# Side-chain substitutions in a minibinder against a Paracoccus DUF306 protein

The starting design is a 67-residue minibinder modelled with one of its strands paired against a DUF306 domain-containing protein from Paracoccus.

Target sequence: MRKLILALTLGLAACGAESDETAQIAGEYTLIAVEGVEVSGQPTLRIAEDGAVSGQGPCNLFTGQNRAALPALDLGALATTRRACLQEGGEHAFFQALGAVREARREGDELVMTGPDVTIRWRAATQ

Starting binder: QNVPYTIDVWEGPPYKGKSGKERPMYFADLVYIQDGEVHDFLVMALVDTPEEIRKRAKEMLKFLLAQ

Predicted complex (target, then binder):
């Protein structure tokens, strides 16, 4: 009366569920809006499946790591370049908002990031 | 892999969310030399102490060196 076969199936189900959520959110994005903040330029964001993030702010490039498991967000710290910027363009507020988001949710071709006091909307790249 | 580096911590303008509530925001100037090239980054995080931003800047250095 040895029924050990079913233990293997439980392990497979757990792995598959996490991969599906990560694949829905990982990708490349362009900024639609940070609510309540004017942001210049065409900011971009790349979210890798391993949690690395990178992109272009209004002036500077940025990089960081998600310290949570998607769909949860904790970008922790961001590192930015120091380009000579003619105008700040809402860049400080943009990076502050990125540091404050706590969850991502895919809505069709948009990604919505939210935190207690912040909302950011992104458009997914069509490619 | 030990590279020459410096981390200088400073407090910038506070973060102000949609509600208008403020949180402190700390920054670090992270400079290191790798393969004869100077790398200079601004590190920022929503943390409560300058000791924590220094810790985050050291973690960031490790991440950047692994790239």
């Amino acid at each position: 009366m040895r029924k050990l076969i079913l233990a293997l199936t439980l392990g497979l189900a757990a792995c598959g569920a996490e991969s599906d959520e990560t694949a829905q959110i990982a990708g490349e994005y362009t900024l639609i809006a940070v609510e309540g903040v004017e942001v210049s330029g065409q900011p971009t964001l790349r979210i890798a499946e391993d949690g690395a993030v990178s992109g272009q702010g209004p002036c500077n490039l940025f990089t960081g790591q998600n310290r949570a498991a998607l769909p949860a967000l904790d970008l922790g710290a961001l590192a930015t370049t120091r380009r000579a910027c003619l105008q700040e363009g809402g860049e400080h507020a943009f990076f502050q908002a990125l540091g404050a988001v706590r969850e991502a949710r895919r809505e069709g071709d948009e990604l919505v990031m939210t935190g207690p006091d912040v909302t950011i909307r992104w458009r997914a790249a069509t490619q | 892999q030990n590279v020459p580096y410096t981390i200088d911590v400073w407090e910038g303008p506070p973060y102000k969310g949609k509600s208008g509530k403020e949180r402190p925001m700390y920054f670090a100037d992270l400079v290191y030399i790798q393969d004869g090239e100077v790398h200079d980054f601004l590190v920022m995080a929503l943390v409560d102490t300058p000791e924590e931003i220094r810790k985050r800047a050291k973690e960031m250095l490790k991440f950047l060196l692994a790239q």

Binder L42 and M44 form backbone hydrogen bonds with target T80 and L78, while binder D29 and D40 form salt bridges with target R82. The binder's helix rests M60 on target A77, L78 and A79. Binder Y15, M25, F27 and L46 cover a target helix bearing H92, Q96 and A100, and binder K18 reaches target E35 and D117.

All structures and effects on binding described here come from computation rather than experiment. Each step is compared with the parent, the best design up to that point.

## Step 1: G20Y/D29E/L42T

Q: What does G20Y/D29E/L42T do to the starting design?

A: It is expected to reduce affinity. The binder shifts, E29 loses the salt bridge to target R82, and T42 pairs with the backbone of target R82 instead of T80. Binder Y20 finds no lasting partner. The three effects cannot be separated.

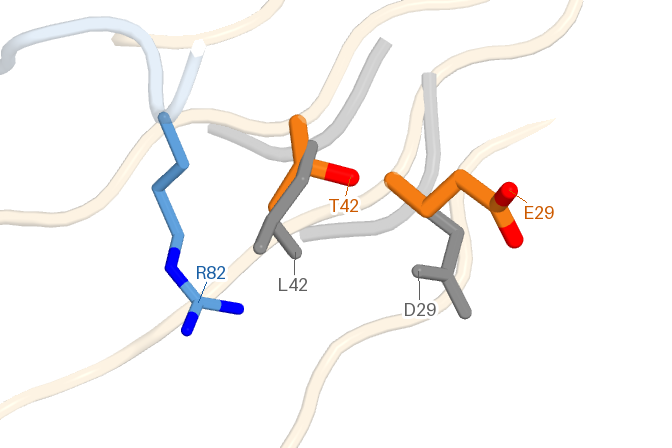
L42T and D29E near target R82, with the parent overlaid on the new pose, old side chains gray, new ones orange and the target blue. Each close-up shows one of several predicted models, with close polar atoms joined by dashes; the discussion ignores those that don't recur across predictions.

## Step 2: V43A

Q: Binder V43 only grazes target A77, L78 and A79. What follows from V43A?

A: Affinity is expected to fall sharply, and the binder can no longer be placed reliably. Such light contacts do not explain this. Valine favors strands more than alanine does, so it may support the pairing strand's shape.

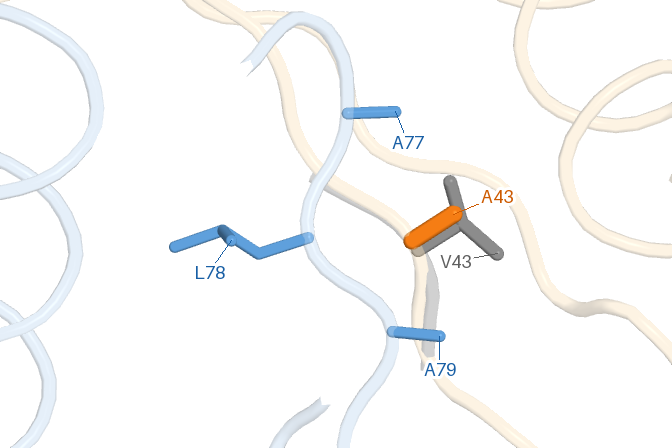
V43A beside target A77, L78 and A79.

## Step 3: D29W

Q: How does the binder fare with D29W?

A: The substitution is expected to reduce affinity. Aspartate both touches target R82 and pairs with its charge, whereas tryptophan holds no stable contact and the pose changes. The charge pair probably helps position the binder.

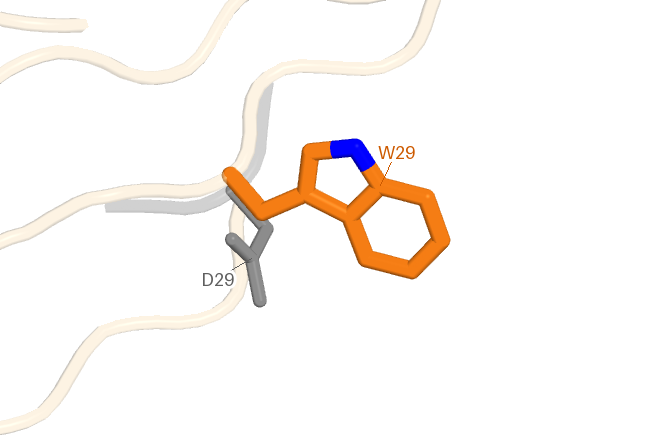
The D29W site, with the parent overlaid on the new pose.

## Step 4: Y15K/L42F/L64K

Q: What is the effect of Y15K/L42F/L64K?

A: A large reduction in affinity is expected, with no dependable pose. In the parent, Y15 lies against target Q96 and A100, L42 against target R82, and L64 brushes target T63. Lysine may suit these hydrophobic positions poorly, but no substitution is isolated.

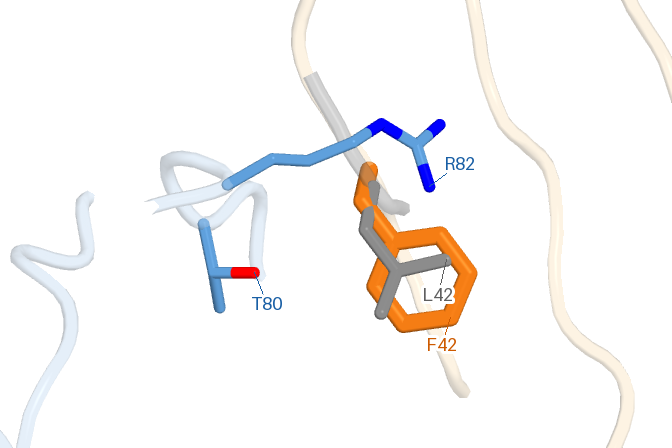
L42F near target T80 and R82, with the variant overlaid on the parent's pose.

## Step 5: L46M

Q: Does L46M, in a binder loop, make a difference?

A: Predicted affinity stays about level. Methionine covers target A100 as leucine does, suggesting that either long hydrophobic side chain serves. Binder D29 stops packing against target R82, and the parent is retained.

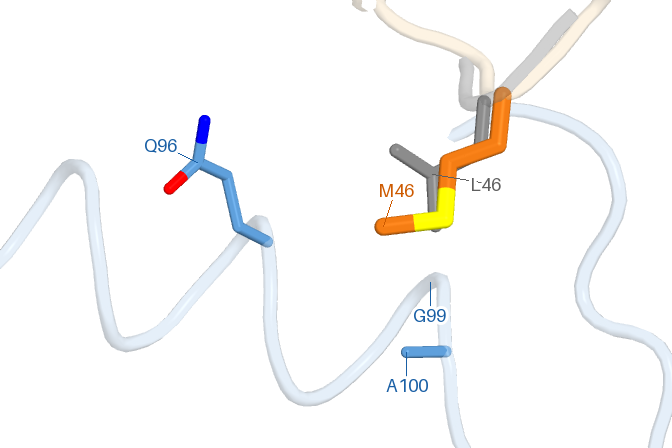
L46M with target Q96, G99 and A100.

## Step 6: L42E

Q: What happens when L42E puts an acid beside target R82?

A: This is expected to reduce affinity. Glutamate does form a salt bridge with target R82, but the pose changes and its backbone partner switches from target T80 to R82. The added charge pair apparently cannot compensate for disturbed strand pairing.

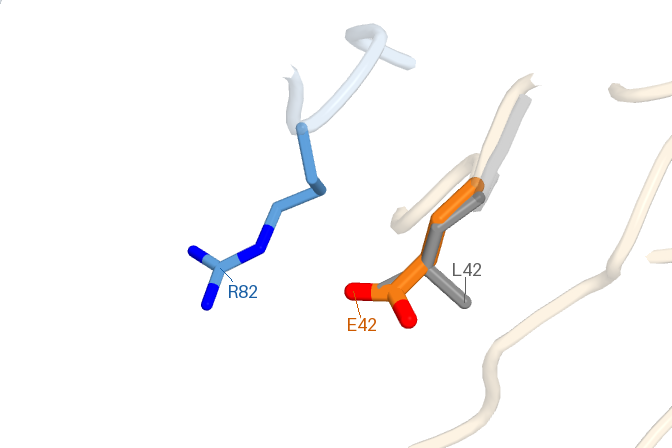
L42E and target R82, with the parent overlaid on the new pose.

## Step 7: F63T

Q: On the binder's helix, what does F63T do?

A: Lower affinity is expected. Phenylalanine lies against target T63 and Q65, while the small, polar threonine keeps no regular contact. Lost surface coverage is the likely cost.

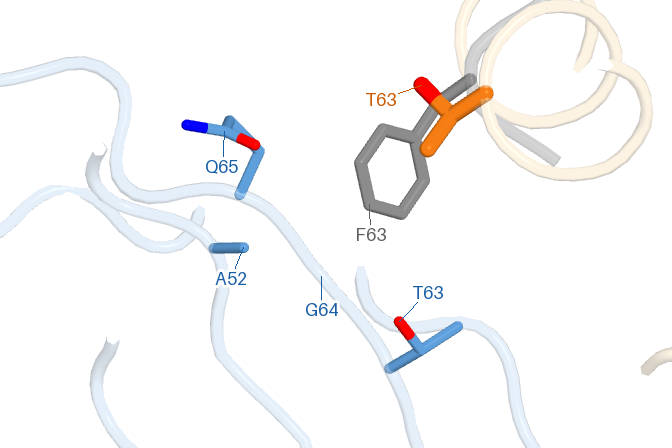
Binder F63T opposite target A52, T63, G64 and Q65.

## Step 8: F63L

Q: How does F63L compare with the parent?

A: Affinity is expected to remain similar, although leucine merely brushes target Q65. Direct contact therefore cannot fully explain the threonine result, and leucine's hydrophobicity or preference for helices may matter. The parent keeps F63.

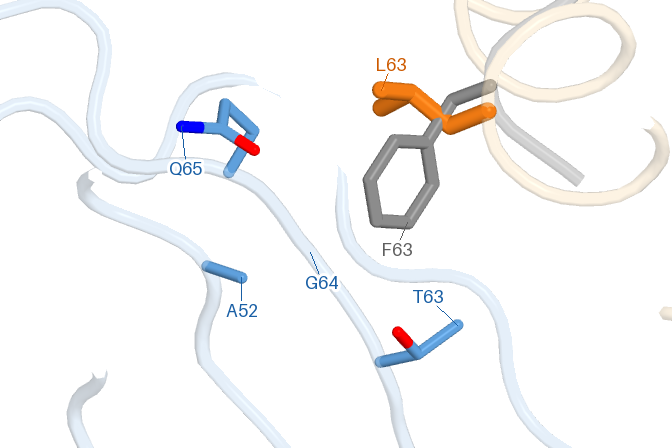
Binder F63L opposite target A52, T63, G64 and Q65.

## Step 9: G17A

Q: What comes of adding a methyl group with G17A?

A: Little change in affinity is predicted. The faint contact with target D117 disappears, as do binder S19's hydrogen bonds to that residue, so these seem dispensable. The substitution is not carried forward.

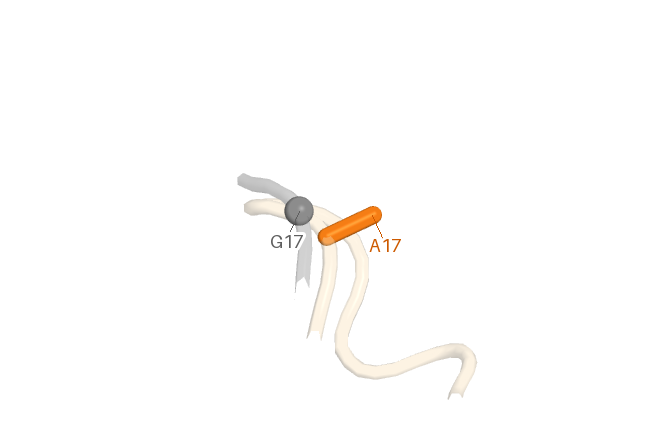
The G17A site, with the parent overlaid on the new pose.

## Step 10: M25F

Q: How does the loop substitution M25F affect the design?

A: It is expected to enhance affinity, and the variant becomes the parent. Both side chains rest on target Q96, and binder M44 gains packing against target T80. A rigid, flat ring may cover the glutamine better than flexible methionine does.

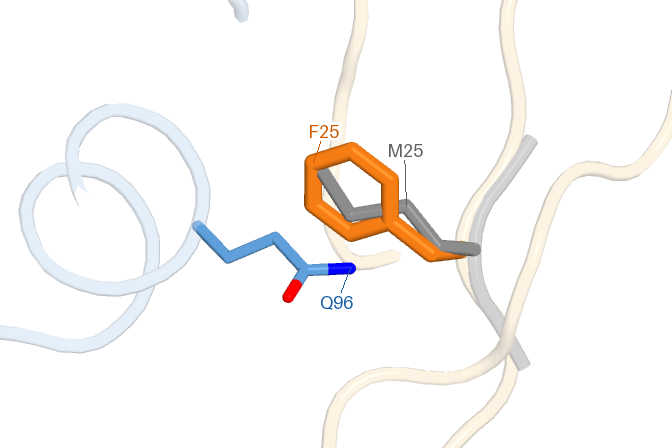
M25F beside target Q96.

## Step 11: S19V/R23Q/L42I

Q: What does S19V/R23Q/L42I do to this parent?

A: Expected affinity is essentially unchanged, so the parent stays. Binder I42 preserves the backbone pairing with target T80 and packing on R82. Binder Q23 removes a positive charge near target R102, while V19 gives up hydrogen bonds to target D117. Elsewhere, binder L46 gains target G99, and binder D29 and F41 lose some contact with target R82. Gains and losses may cancel.

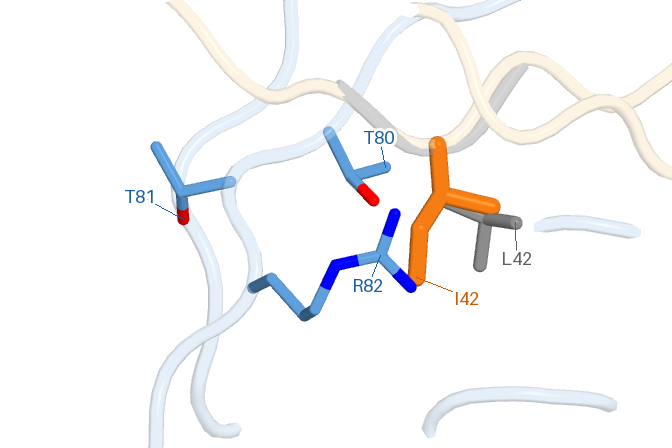
L42I with target T80, T81 and R82.

## Step 12: V43L

Q: What happens when V43L lengthens a side chain on the pairing strand?

A: It is expected to reduce affinity greatly. Leucine packs against target A77 and A79 and the strand gains hydrogen bonds, but binder K18 loses its salt bridge to target E35 and backbone pairing with D117. Binder P13 also loses its bond to target Q96. A closer local fit seems to disrupt other parts of the interface.

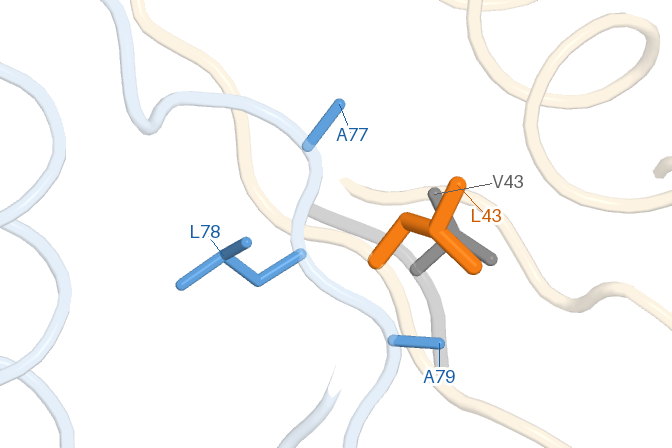
V43L beside target A77, L78 and A79.

## Step 13: Y15F/D40L/F63Y

Q: How does Y15F/D40L/F63Y fare?

A: A steep drop in affinity is expected. Binder F15 still covers target Q96 and A100, and L40 touches target R82 without a salt bridge. Binder Y63 keeps only target Q65, where this parent's F63 also meets target A52 and G64. The lost charge is a plausible but unisolated cause.

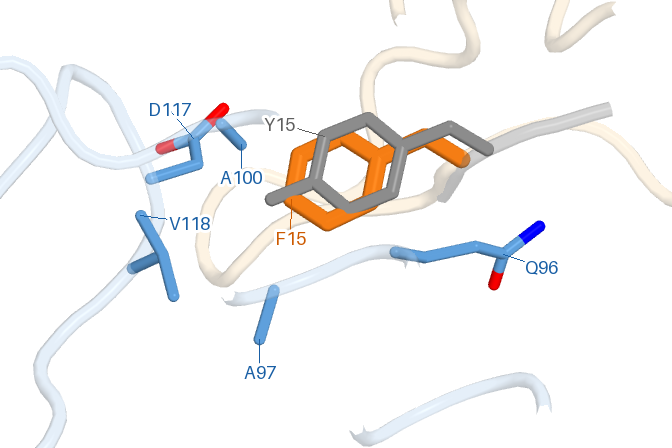
Y15F among target Q96, A97, A100, D117 and V118.

## Step 14: R23L/D29S/F41I

Q: What results from R23L/D29S/F41I?

A: The combination is expected to reduce affinity substantially. Binder S29 loses the salt bridge to target R82, and I41 loses both packing on target A79 and a backbone bond to R82. Binder K18 also loosens from target D117 and V118. Any relief from removing binder R23's charge near target R102 appears outweighed.

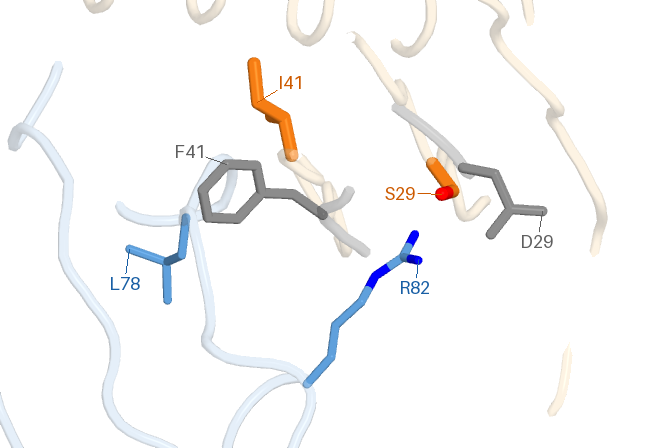
F41I and D29S with target L78 and R82, the parent overlaid on the new pose.

## Step 15: D29Q

Q: D29Q replaces an acid with a neutral amide. What follows?

A: Much lower affinity is expected, and the binder's placement becomes uncertain. Glutamine can form hydrogen bonds but cannot reproduce the salt bridge to target R82, which supports a positioning role for aspartate.

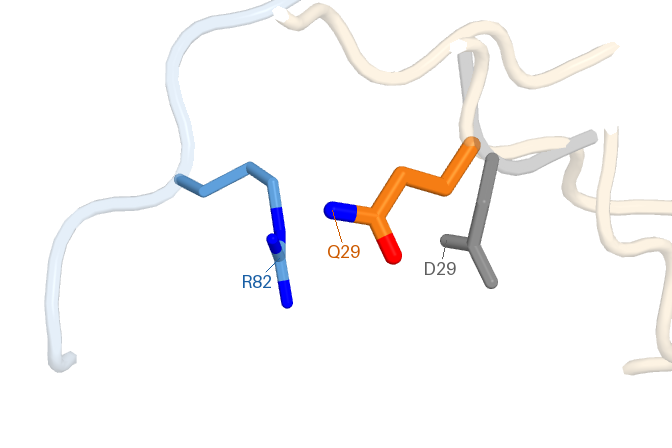
D29Q near target R82.

## Step 16: F27Y/F41Y/I53M

Q: What is the effect of F27Y/F41Y/I53M?

A: It is expected to enhance affinity, and all three substitutions enter the parent. Binder Y27 keeps its ring against target H92 and adds a hydrogen bond to it. Binder Y41 retains the contacts with target A79 and R82, position 53 has no persistent target contact before or after, and D29 loses packing on target R82. The new hydrogen bond may contribute, though it is never tested alone.

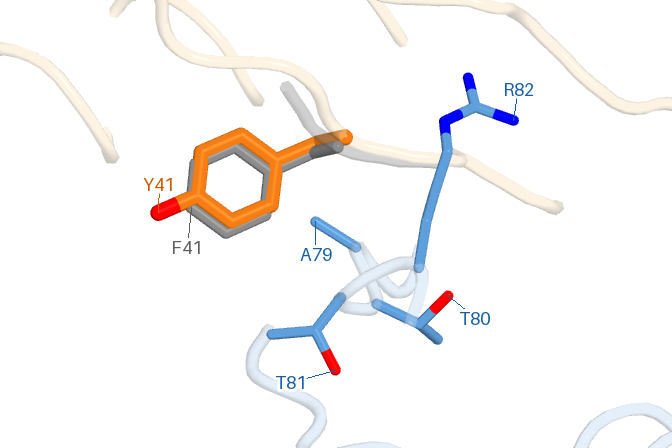
F41Y with target A79, T80, T81 and R82.

## Step 17: L46V

Q: What does shortening a loop side chain with L46V do?

A: Reduced affinity is expected. Valine loses target A100 and only skims G76 and Q96, although binder F25 gains contact with target H92. Since methionine is tolerated here, reach seems important.

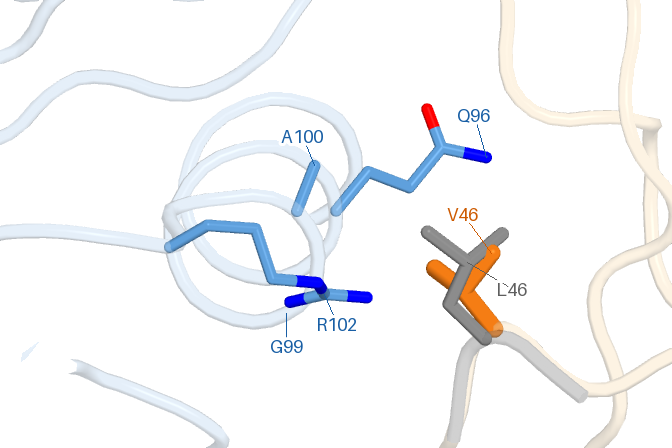
L46V with target Q96, G99, A100 and R102.

## Step 18: P14N/M44T/L46T

Q: How does the design respond to P14N/M44T/L46T?

A: Predicted affinity falls markedly. Binder M44 pairs with target L78 and packs against F95, whereas T44, in an altered pose, meets target T80 and R82. Binder T46 loses target A100, and N14 loses a slight touch on target Q96. Removing hydrophobic anchors may let the strand slip.

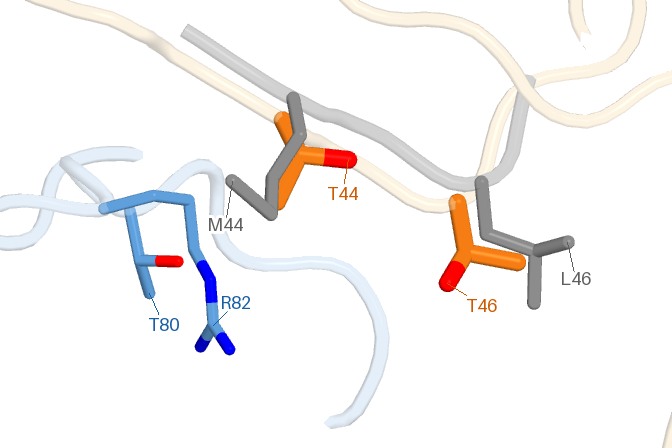
M44T and L46T with target T80 and R82, the parent overlaid on the new pose.

## Step 19: A28V/Y41F/F63W

Q: What comes of A28V/Y41F/F63W?

A: It is expected to reduce affinity. Binder W63 trades target A52 for T63 while keeping G64 and Q65. Binder positions 28 and 41 keep their contacts, and V43 gains packing on target A79. These modest changes do not clearly explain the result.

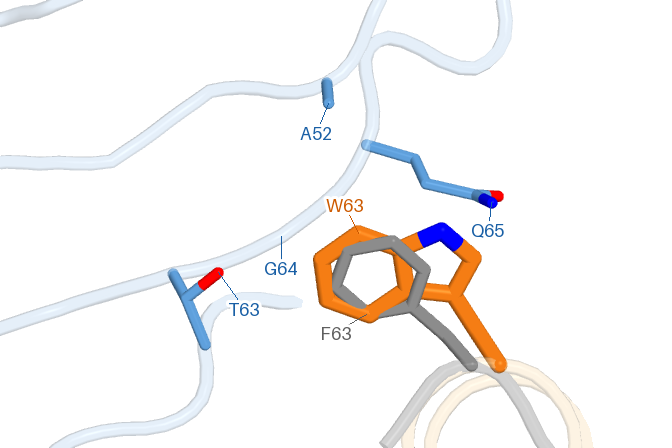
Binder F63W opposite target A52, T63, G64 and Q65.

## The resulting design

The best design is that of step 16, carrying M25F/F27Y/F41Y/I53M. Together these substitutions are expected to enhance affinity greatly over the start, and the interface is predicted with confidence.

Final binder: QNVPYTIDVWEGPPYKGKSGKERPFYYADLVYIQDGEVHDYLVMALVDTPEEMRKRAKEMLKFLLAQ

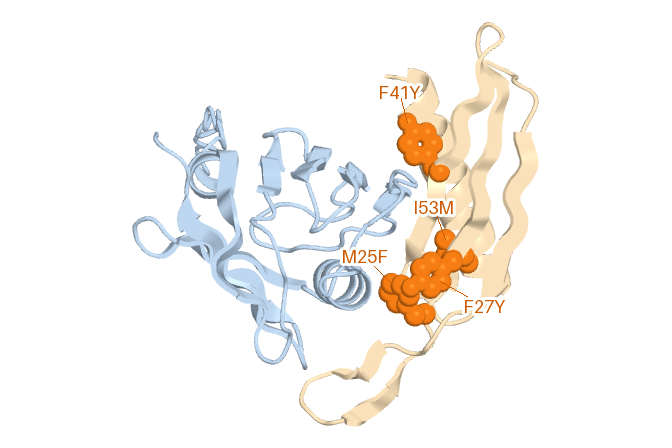
The final complex, with the target pale blue, the binder pale orange and side chains that differ from the start as orange spheres.

## What this target wants

The predictions favor a binder strand paired with target L78 and T80. It carries an aromatic residue at 41, leucine or perhaps isoleucine at 42, valine at 43, and methionine at 44 reaching target F95. Binder D29 and D40 supply negative charge for target R82, with the clearest evidence for D29.

Against the target's helix, the favored binder has rings at 15 and 25, tyrosine at 27 for target H92, and leucine or methionine at 46 for target A100. Phenylalanine or leucine suits binder position 63. Binder K18 and M60 also make interface contacts, though neither is varied.

The predictions disfavor removing the charge at binder position 29, placing an acid at 42, swapping V43 for alanine or leucine, and using short, branched side chains at 46 or 63. They favor additions that preserve the existing pose over new contacts that displace it.